Designing an antibody Fv against a Streptococcus ThiS family protein

Target: MKFKYLSKEVDYTTDNLESGINYLIEIDSEFKDTFLDKNGKLKWNCIIAKNGSILDFKRDNLAVVDIQPTDELFLMLQLSGG

Starting Fv, with each chain numbered sequentially: VH: QVQLQESGPGLVKPSETLSLTCTVSGGSISSEYIFWGWIRQPPGKGLEWIGSILAAGVLFYNPSLKSRVTISVDTSKNQFSLKMNSMTAADTAVYYCARDLTDGDDELFGLIVGAIEYWGQGTLVTVSS VL: QSALTQPPSVSGAPGQRVAISCTGSSANDDLGDDVHWYQQLPRTAPKLLIYGNDKRPSGVPDRFSGSQSGTSASLVITGLQPEDEADYFCQSWDRSIYGIVFGTGTKVTVL

This is the structural model for those sequences.
């Protein structure tokens, strides 16, 4: 699986979104600081695209999201407020 | 410096496919995190967002139009395009291509502001038999 | 998709203050969503006037100001001038569709 975020690319073999996010948290403090809230969950304004299409997901249940090891995930934030 | 120019037919027959191209000058479309969009305005009416694309290939569509709309990027020509199938008289509008406002910090790419900074001049598309 | 609600028209004499409201539906959970404003002069493309609720791009006069509180936003024009006669649109993000939503538009008439 390829994760794209903040002009970075990270390869990690998984079919589980929660496992992939936990790996990014472990290896990249900038990812953690940017995409995680104070409770250690993905920020509510996080948008994920799977292979160019917006992925519908719930922050509290990442493990049930349908992804494959060959997928490319693009992680973004929609900014709100100053 | 960034300039956007729509091109394509001004007249489309009912049931046919609209094909518009936006040519970008004064900047590169190859930046992965800049949104390039299409917006339309029926004569005398309000603005309707059609959809947007990142150069990285991520697509955002207005759900009411999604089944008829394809947006694509050609980085070699510095262009992005709109195709809309099954045109009807209700689709008569001025069509604008657009670029999103960026925060200006390259290290924060992937951060969506959601405002539109640059608009093309607009092209009127009339759907008539 | 629900448009943001704006009054159809407002008017004022030169030098007066006018305000344009922009309200979301209850389905638009916009306490955290920024509102942007566009000016559209007759027969021209829209122009970004206010972004991030209250920020002016370079070249926009300080008589234009924006604010947001709760589910409502406001554009204020002070010192109204004849060249301010235009259509004004608010715009926000709709999280239910991952996309842009525009307001219904307000025509400003200078008397």
């Amino acid at each position: 699986m390829k994760f794209k975020y903040l002009s970075k690319e990270v390869d990690y073999t998984t079919d589980n979104l929660e496992s992939g996010i936990n790996y990014l948290i472990e290896i990249d403090s900038e990812f953690k600081d940017t995409f995680l809230d104070k409770n250690g969950k993905l920020k509510w304004n996080c948008i994920i695209a799977k292979n160019g299409s917006i992925l519908d997901f719930k922050r509290d249940n990442l493990a049930v999201v349908d992804i494959q090891p060959t997928d490319e995930l693009f992680l973004m934030l929609q900014l709100s407020g100053g | 410096q960034v300039q956007l120019q729509e091109s394509g037919p001004g007249l489309v027959k009912p049931s046919e496919t609209l094909s518009l191209t936006c040519t970008v000058s004064g900047g590169s479309i190859s930046s992965e995190y800049i949104f390039w969009g299409w917006i339309r305005q029926p004569p005398g009416k309000g603005l309707e967002w059609i959809g947007s694309i990142l150069a990285a290939g991520v697509l955002f569509y207005n759900p009411s139009l999604k089944s008829r709309v394809t947006i694509s990027v050609d980085t070699s020509k510095n262009q992005f395009s709109l195709k809309m199938n099954s045109m009807t008289a209700a689709d008569t509008a001025v069509y604008y291509c657009a670029r999103d406002l960026t925060d200006g910090d390259d290290e924060l790419f992937g951060l969506i502001v959601g405002a539109i900074e640059y608009w093309g001049q607009g092209t009127l598309v009339t759907v008539s038999s | 998709q629900s448009a943001l609600t704006q009054p159809p028209s407002v008017s004022g004499a030169p030098g007066q203050r006018v305000a344009i409201s922009c309200t979301g539906s209850s389905a638009n959970d916009d306490l955290g969503d920024d509102v942007h404003w566009y000016q559209q002069l007759p027969r021209t493309a829209p122009k970004l006037l206010i972004y991030g609720n209250d920020k002016r791009p370079s070249g926009v006069p300080d008589r234009f100001s924006g604010s947001q509180s709760g589910t409502s936003a406001s554009l204020v024009i002070t010192g109204l001038q004849p060249e301010d006669e235009a259509d004004y649109f608010c715009q926000s993000w709709d999280r239910s569709i991952y996309g842009i939503v525009f307001g219904t538009g307000t025509k400003v008439t200078v008397l």

All structures and binding outcomes here are computed predictions, not measurements.

1. Suppose we introduce heavy G110→H into the starting design, our first parent (the best design so far). This CDR-H3 glycine makes a backbone hydrogen bond with target L77. What happens to predicted binding? Prediction: It stays put, and the parent is kept. Histidine preserves the bond and packs against target L6, but heavy I112 stops packing on target L77, so gain and loss may cancel.

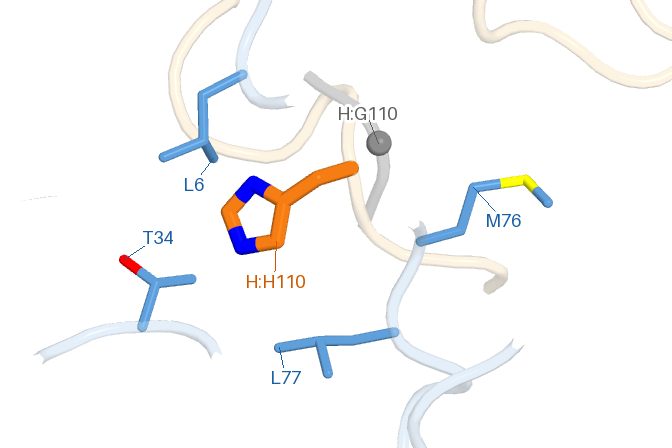
Heavy G110→H beside target L6, T34, M76 and L77, with the old side chain gray, the new one orange and target residues blue. Here and below, any dashes link polar atoms that lie close in one sampled model; a bond that most other predictions lack is treated as absent in the text.

2. Heavy L59 in CDR-H2 pairs its backbone with target G52, while light D34 in CDR-L1 rests on target S80 and hydrogen-bonds to the G81 backbone. Is the heavy L59→T, light D34→L variant expected to bind more strongly than the parent? Prediction: Yes, stronger, and it becomes the parent. Threonine keeps the backbone bond, neighboring heavy V58 now packs on target G52, and leucine lies against target S80 and G81. Threonine suits extended backbones, and leucine may cover the target's tail without the cost of burying a charge, but either mutation could be responsible.

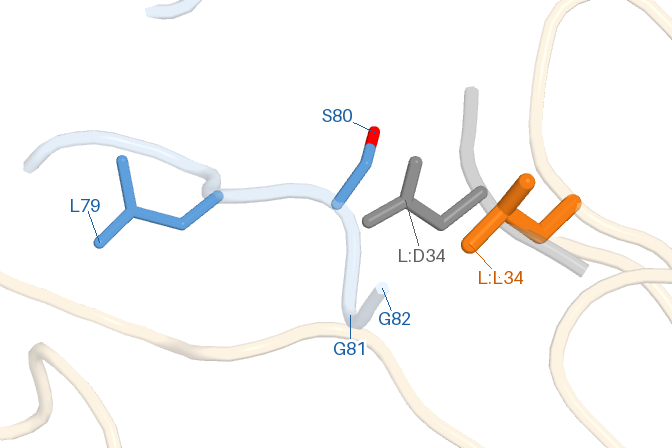
Light D34→L with target L79, S80, G81 and G82.

3. Heavy G110 now only grazes target L77, while in CDR-L3, light W93 packs on target Q78 and light R95 on target W44. Is the heavy G110→P, light W93→A, light R95→N variant predicted to be the better binder? Prediction: No, far worse, and the parent stays. No reliable binding arrangement emerges, so there are no new contacts to read. Proline restricts the backbone and the other mutations shorten large contact side chains; any of these could contribute.

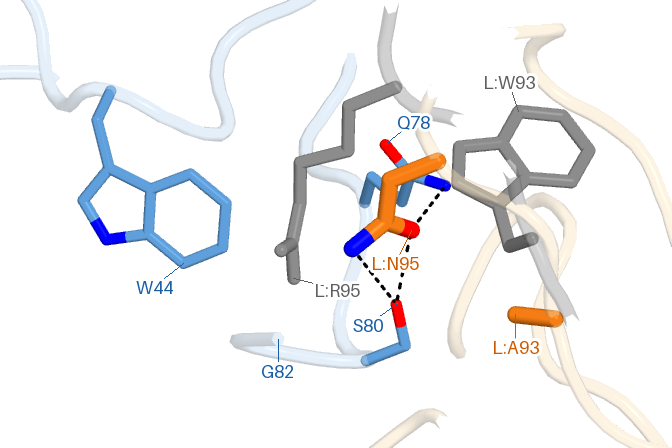
Light R95→N and W93→A with target W44, Q78, S80 and G82.

4. Take light W93→F alone, replacing the tryptophan that lies against target Q78. How does predicted binding respond? Prediction: It decreases, so the parent is retained. Phenylalanine packs on target I47 and Q78, and light R95 gains a hydrogen bond to that glutamine. These contacts do not explain the drop, though the larger tryptophan ring may fill the site better.

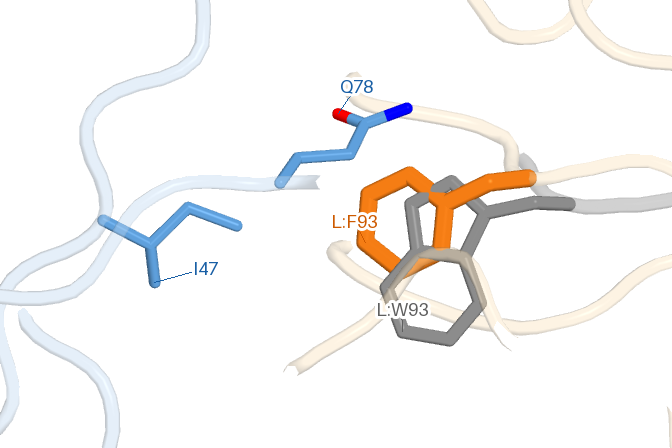
Light W93→F with target I47 and Q78.

5. Heavy G110 brushes target L77, and light L31 in CDR-L1 has no consistent contact. Should heavy G110→H with light L31→E give a stronger modelled binder than the parent? Prediction: No, weaker, and neither is kept. Histidine packs on target L6 and bonds through its backbone to L77, while glutamate only skims target S80 and G81. Light R95 takes over from light W93 in packing on target Q78, and losing that aromatic contact may be the cost.

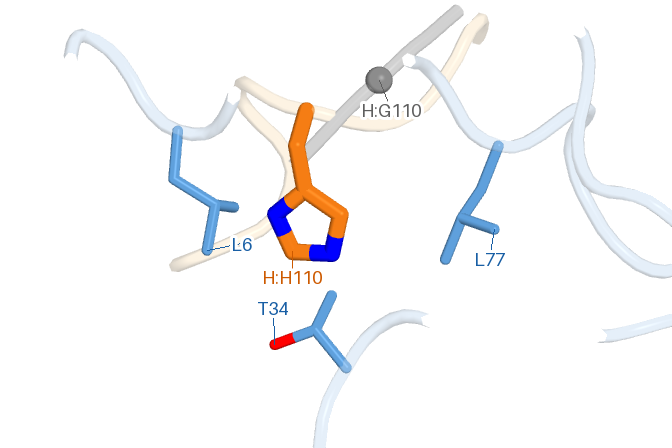
Heavy G110→H with target L6, T34 and L77.

6. Heavy E32 in CDR-H1 lightly touches target F74, and in the starting design it sat near the like-charged target E9. Is the heavy E32→K variant predicted to bind better? Prediction: No, worse, and the parent stands. Lysine finds no lasting partner, and heavy V58 loses its packing on target G52. Reversing a charge probably offers little unless the new side chain actually reaches its opposite.

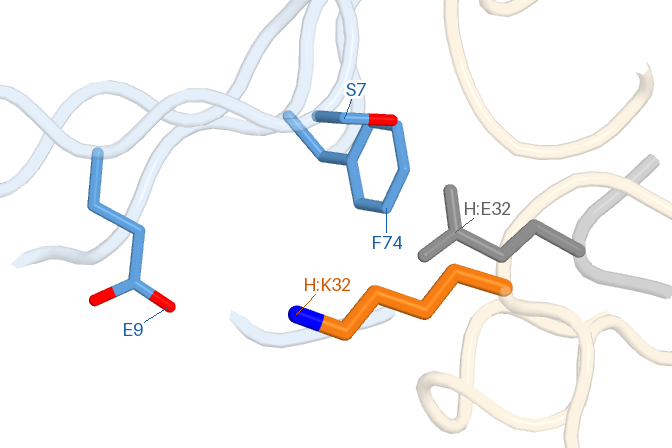
Heavy E32→K with target S7, E9 and F74.

7. Consider heavy L111→M, where the CDR-H3 leucine makes only glancing contact with target L77, Q78 and L79. What happens to predicted binding? Prediction: It increases, and this variant is the new parent. Methionine packs against all three residues, and light D33 gains a hydrogen bond to the target G81 backbone. A flexible, unbranched side chain probably settles along this largely hydrophobic stretch more easily than leucine does.

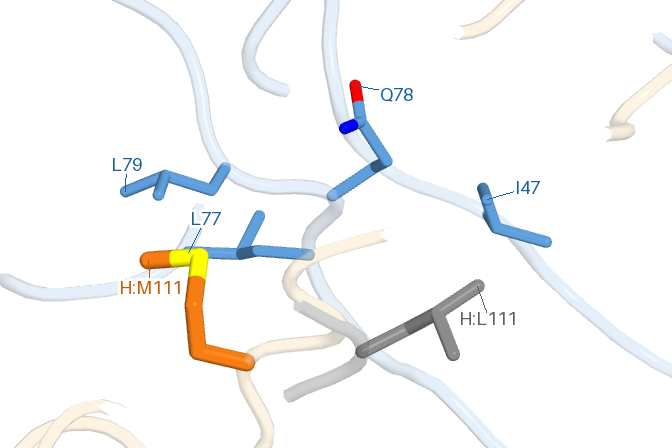
Heavy L111→M with target I47, L77, Q78 and L79.

8. Heavy T59 bonds to the target G52 backbone, while heavy I112 packs on target M76 and pairs its backbone with L77 and L79. Is heavy T59→V with heavy I112→R expected to bind more strongly than the parent? Prediction: No, far more weakly, and both are dropped. The backbone bonds survive, but arginine lies against target Q78 instead of M76. Heavy Y33 also leaves target M76, and heavy E32 leaves target F74. A charge may suit this hydrophobic patch poorly, although valine's share is unknown.

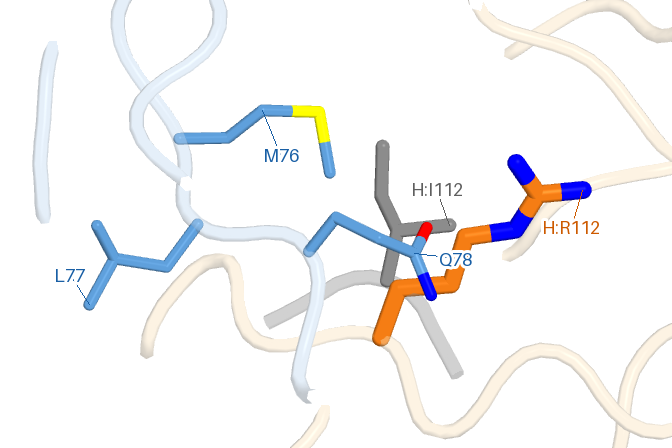
Heavy I112→R with target M76, L77 and Q78.

9. Heavy A55 has no regular contact, heavy L108 grazes target L6, and light W93 packs on target Q78. Is the heavy A55→S, heavy L108→E, light W93→Y variant predicted to be the better binder? Prediction: No, far worse, leaving the parent in place. Serine stays out of contact, glutamate's backbone bonds to target S7, and tyrosine packs on and hydrogen-bonds to target Q78. Heavy E32 also forms a salt bridge with target K4. However, heavy Y33, V58 and T59 lose contacts with target M76, F74 and G52, respectively, which the polar gains apparently cannot offset.

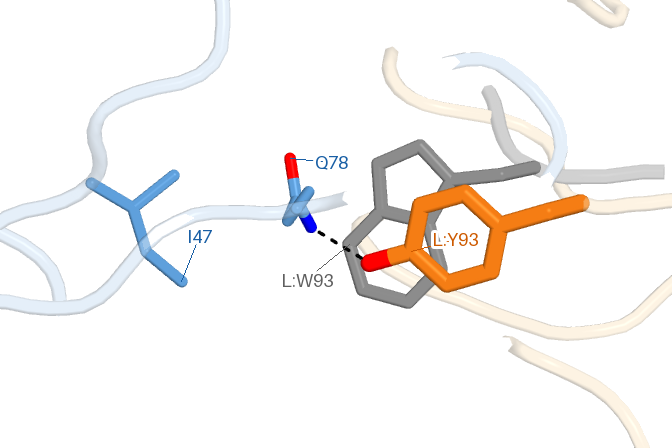
Light W93→Y with target I47 and Q78.

10. Suppose light L31→E is made alone, replacing a leucine with no stable target contact. Where does predicted binding go? Prediction: It stays about level, and the parent is kept. Glutamate packs on target W44 and G81 and hydrogen-bonds to S80, while light G32 bonds to the target G81 backbone. Light D33 loses its hold on those same two tail residues, so the loop seems to trade one grip for another.

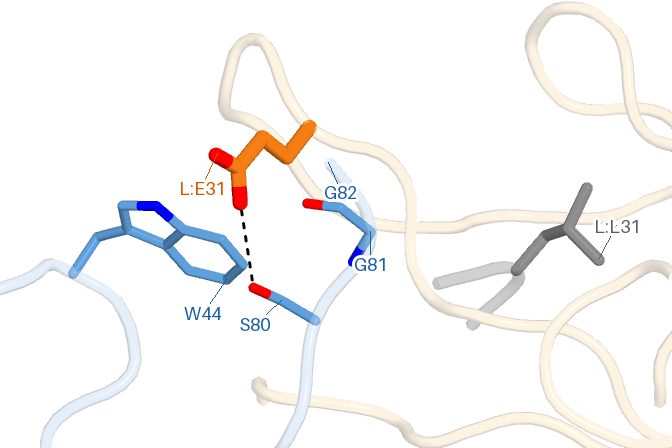
Light L31→E with target W44, S80, G81 and G82, the old binder overlaid on the new pose.

11. In this parent, heavy G110 pairs its backbone with target L77, and light L31 remains out of contact. Is heavy G110→H with light L31→E now expected to bind more strongly? Prediction: No, about equally, so the parent is unchanged. Histidine packs on target L6 but loses the backbone bond, and glutamate skims target W44 and the tail. Light G32 again replaces light D33 at target G81. The same pair was unfavorable in trial 5, suggesting that its effect depends on the parent.

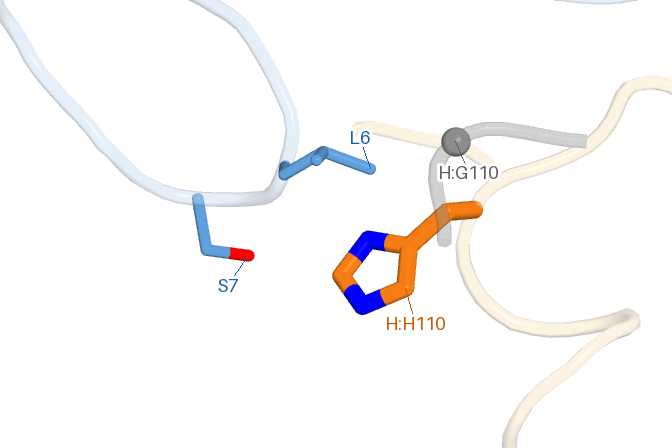
Heavy G110→H with target L6 and S7.

12. Light W93 rests on target Q78, while light Y98 packs on target I47 and I54 and hydrogen-bonds to D56. Is the light W93→T, light Y98→I variant predicted to bind better? Prediction: No, far worse, and it is discarded. The smaller side chains pack on the same residues, but the bond to target D56 disappears, as does light D33's bond to target G81. Broad aromatic surfaces and the tyrosine hydroxyl may both matter.

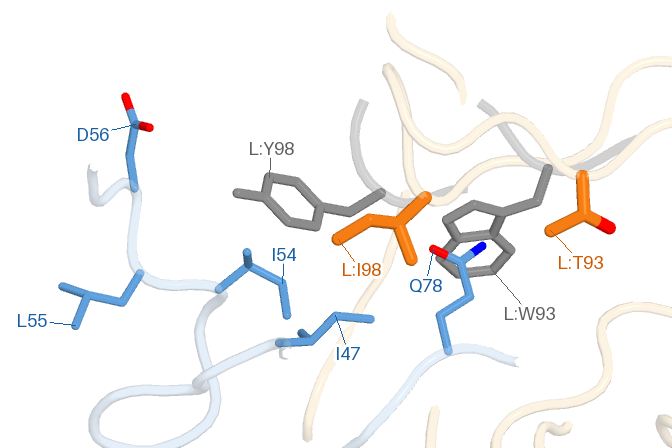
Light Y98→I and W93→T with target I47, I54, L55, D56 and Q78.

13. Heavy M111 packs along target L77 to L79, light D33 holds target S80 and G81, and light Y98 contacts target I47, I54 and D56. What do heavy M111→W, light D33→L and light Y98→K do to predicted binding? Prediction: It falls sharply, and the parent stays. Tryptophan keeps target L77 and L79 but not Q78, leucine loses contact, and lysine retains only target I54. Heavy Y33 and L54 also come off target M76. The damage is too widespread to assign to one mutation.

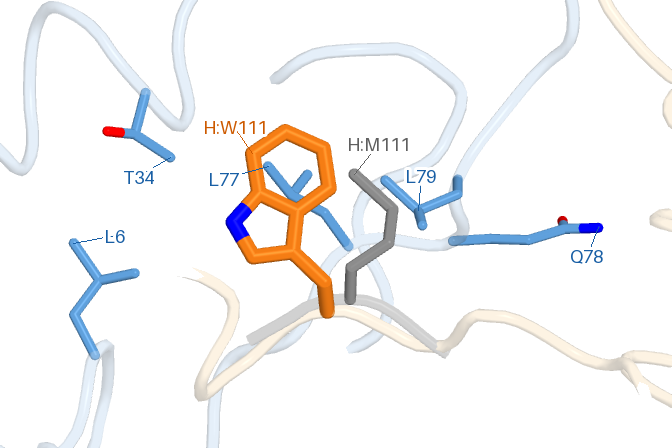
Heavy M111→W with target L6, T34, L77, Q78 and L79.

14. Heavy G57 grazes target G52, while light R95 packs on target W44 and hydrogen-bonds to Q78. Is heavy G57→L with light R95→S a stronger modelled binder than the parent? Prediction: No, far weaker, and neither is carried forward. The Fv shifts on the target, with leucine only brushing target K4, G52 and E72, and serine brushing target Q78 and S80. Serine is probably too short to cover target W44, and replacing glycine may also strain CDR-H2.

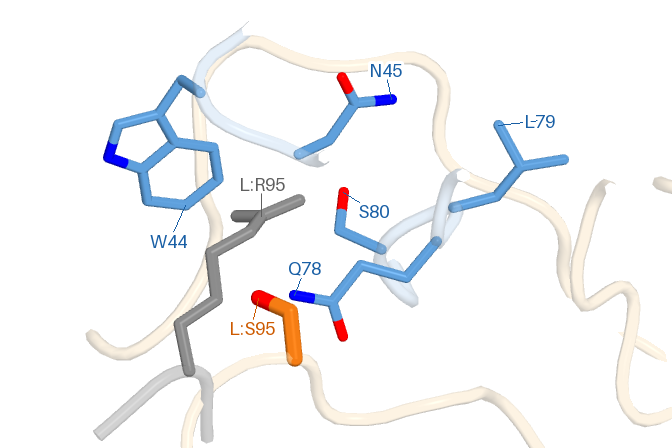
Light R95→S with target W44, N45, Q78, L79 and S80.

15. Heavy F35 has no steady contact, heavy G110 bonds to the target L77 backbone, and heavy V113 packs on target L79 while its backbone bonds to Q78. Is the heavy F35→L, G110→H, V113→N variant predicted to be the better binder? Prediction: Yes, better, and it becomes the parent. Leucine remains out of contact, histidine trades the backbone bond for packing on target L6, and asparagine keeps only the bond to target Q78. Heavy E32 gains a hydrogen bond to target S7 and heavy I112 packs on target Q78, while heavy E32 and A56 leave target F74. The loops may be seated better, but these mixed changes single out no cause.

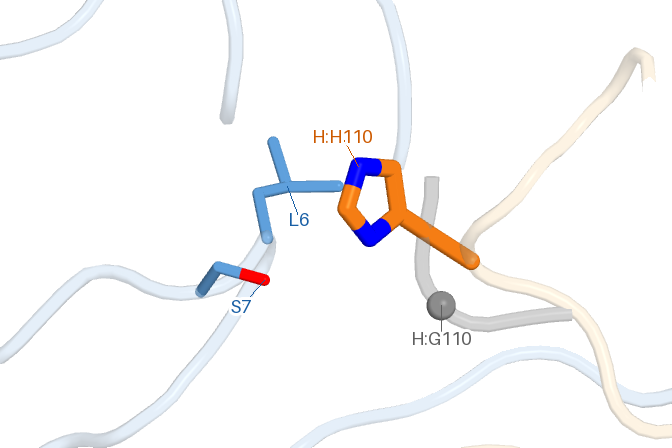
Heavy G110→H with target L6 and S7.

16. Next come heavy N113→D and light R95→G, where the asparagine's backbone bonds to target Q78 and the arginine lies on target W44. What happens to predicted binding? Prediction: It drops steeply, so the parent is retained. Aspartate merely grazes target L79 and glycine grazes target Q78, while heavy F60 comes off target I47. Losing the arginine's packing and adding a charge near a leucine are both plausible causes.

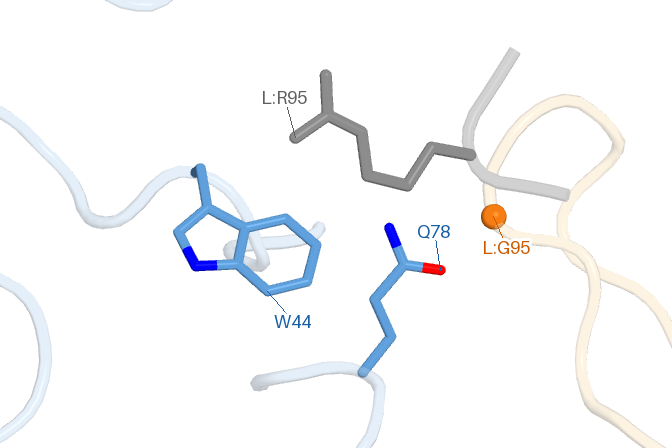
Light R95→G with target W44 and Q78.

17. Light W93 now packs on both target I47 and Q78. Is light W93→N expected to bind more strongly than the parent? Prediction: No, far more weakly, and tryptophan stays. Asparagine hydrogen-bonds to the target L79 backbone but gives up both packing contacts. Heavy I112 and N113 lose contacts with target Q78, and light Y98 loses its bond to target D56. The large ring seems to support its neighbors as well as cover the target.

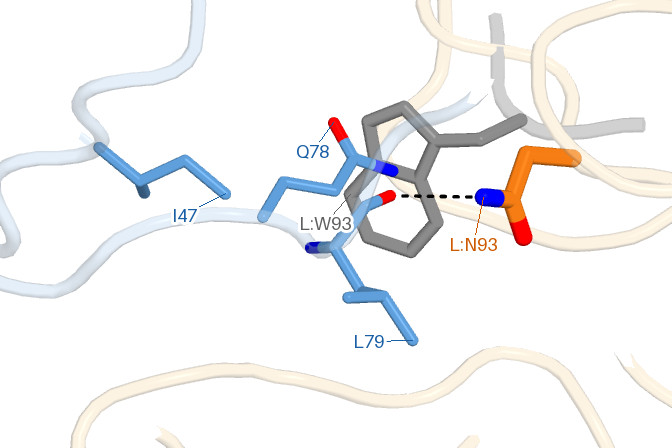
Light W93→N with target I47, Q78 and L79.

18. Heavy L108 brushes target L79, while heavy G114 and light L31 make no consistent contact. Is the heavy L108→Y, heavy G114→N, light L31→E variant predicted to bind better? Prediction: No, worse, and the parent stands. Tyrosine packs on target L79, asparagine skims target Q78, and glutamate packs on target W44. Heavy I112 and N113 lose contacts with target Q78 and light D33 leaves target S80, so the additions may displace more useful interactions.

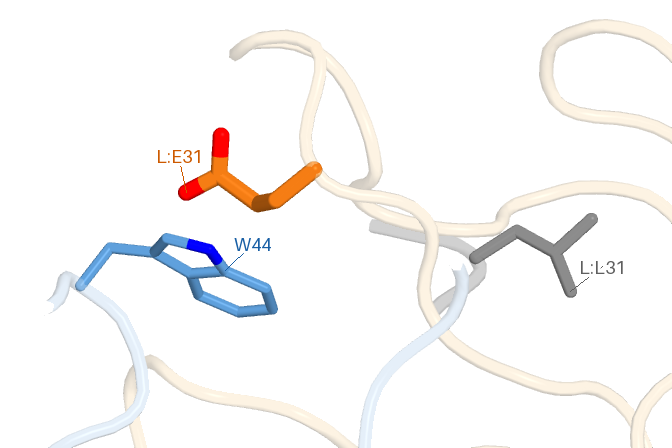
Light L31→E with target W44, the old binder overlaid on the new pose.

The best design is the one from trial 15, carrying heavy F35→L, L59→T, G110→H, L111→M and V113→N, plus light D34→L. It is predicted to bind far better than the start, with a confidently modelled interface.

Final Fv: VH: QVQLQESGPGLVKPSETLSLTCTVSGGSISSEYILWGWIRQPPGKGLEWIGSILAAGVTFYNPSLKSRVTISVDTSKNQFSLKMNSMTAADTAVYYCARDLTDGDDELFHMINGAIEYWGQGTLVTVSS VL: QSALTQPPSVSGAPGQRVAISCTGSSANDDLGDLVHWYQQLPRTAPKLLIYGNDKRPSGVPDRFSGSQSGTSASLVITGLQPEDEADYFCQSWDRSIYGIVFGTGTKVTVL

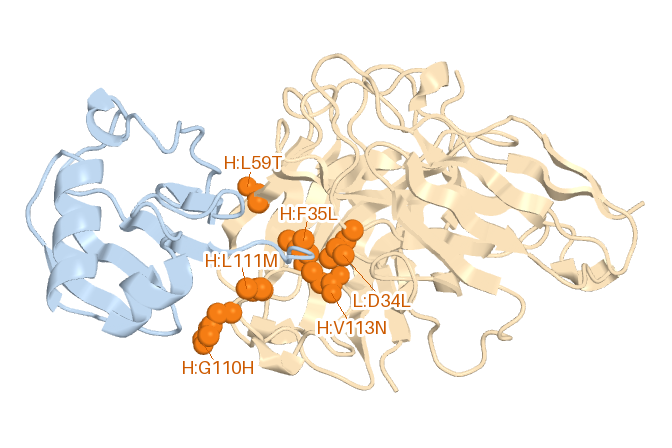
The final complex, with the target pale blue, the binder pale orange and side chains that differ from the start as orange spheres.

The predictions favor a binder that pairs backbones with the target and surrounds those bonds with close packing. Heavy I112 bonds to target L77 and L79, with the flexible, hydrophobic heavy M111 alongside, the only mutation that helped alone. Heavy T59 bonds to target G52, and heavy Y33, L54 and V58 cover the hydrophobic patch around target F74 and M76.

On the light chain, the predictions favor large side chains in CDR-L3: W93 against target I47 and Q78, R95 against target W44, and Y98 against target I47 and I54 with a hydrogen bond to D56. The evidence is firmest for light W93, since the others changed only in combinations. Light D33 and L34 hold the target's tail with polar and nonpolar contact, respectively.

The predictions argue against shrinking light W93, placing lysine at heavy 32 and, less certainly, putting a charge at heavy 112 or 113. They also discourage adding polar or peripheral contacts at the expense of packing around target M76 and Q78.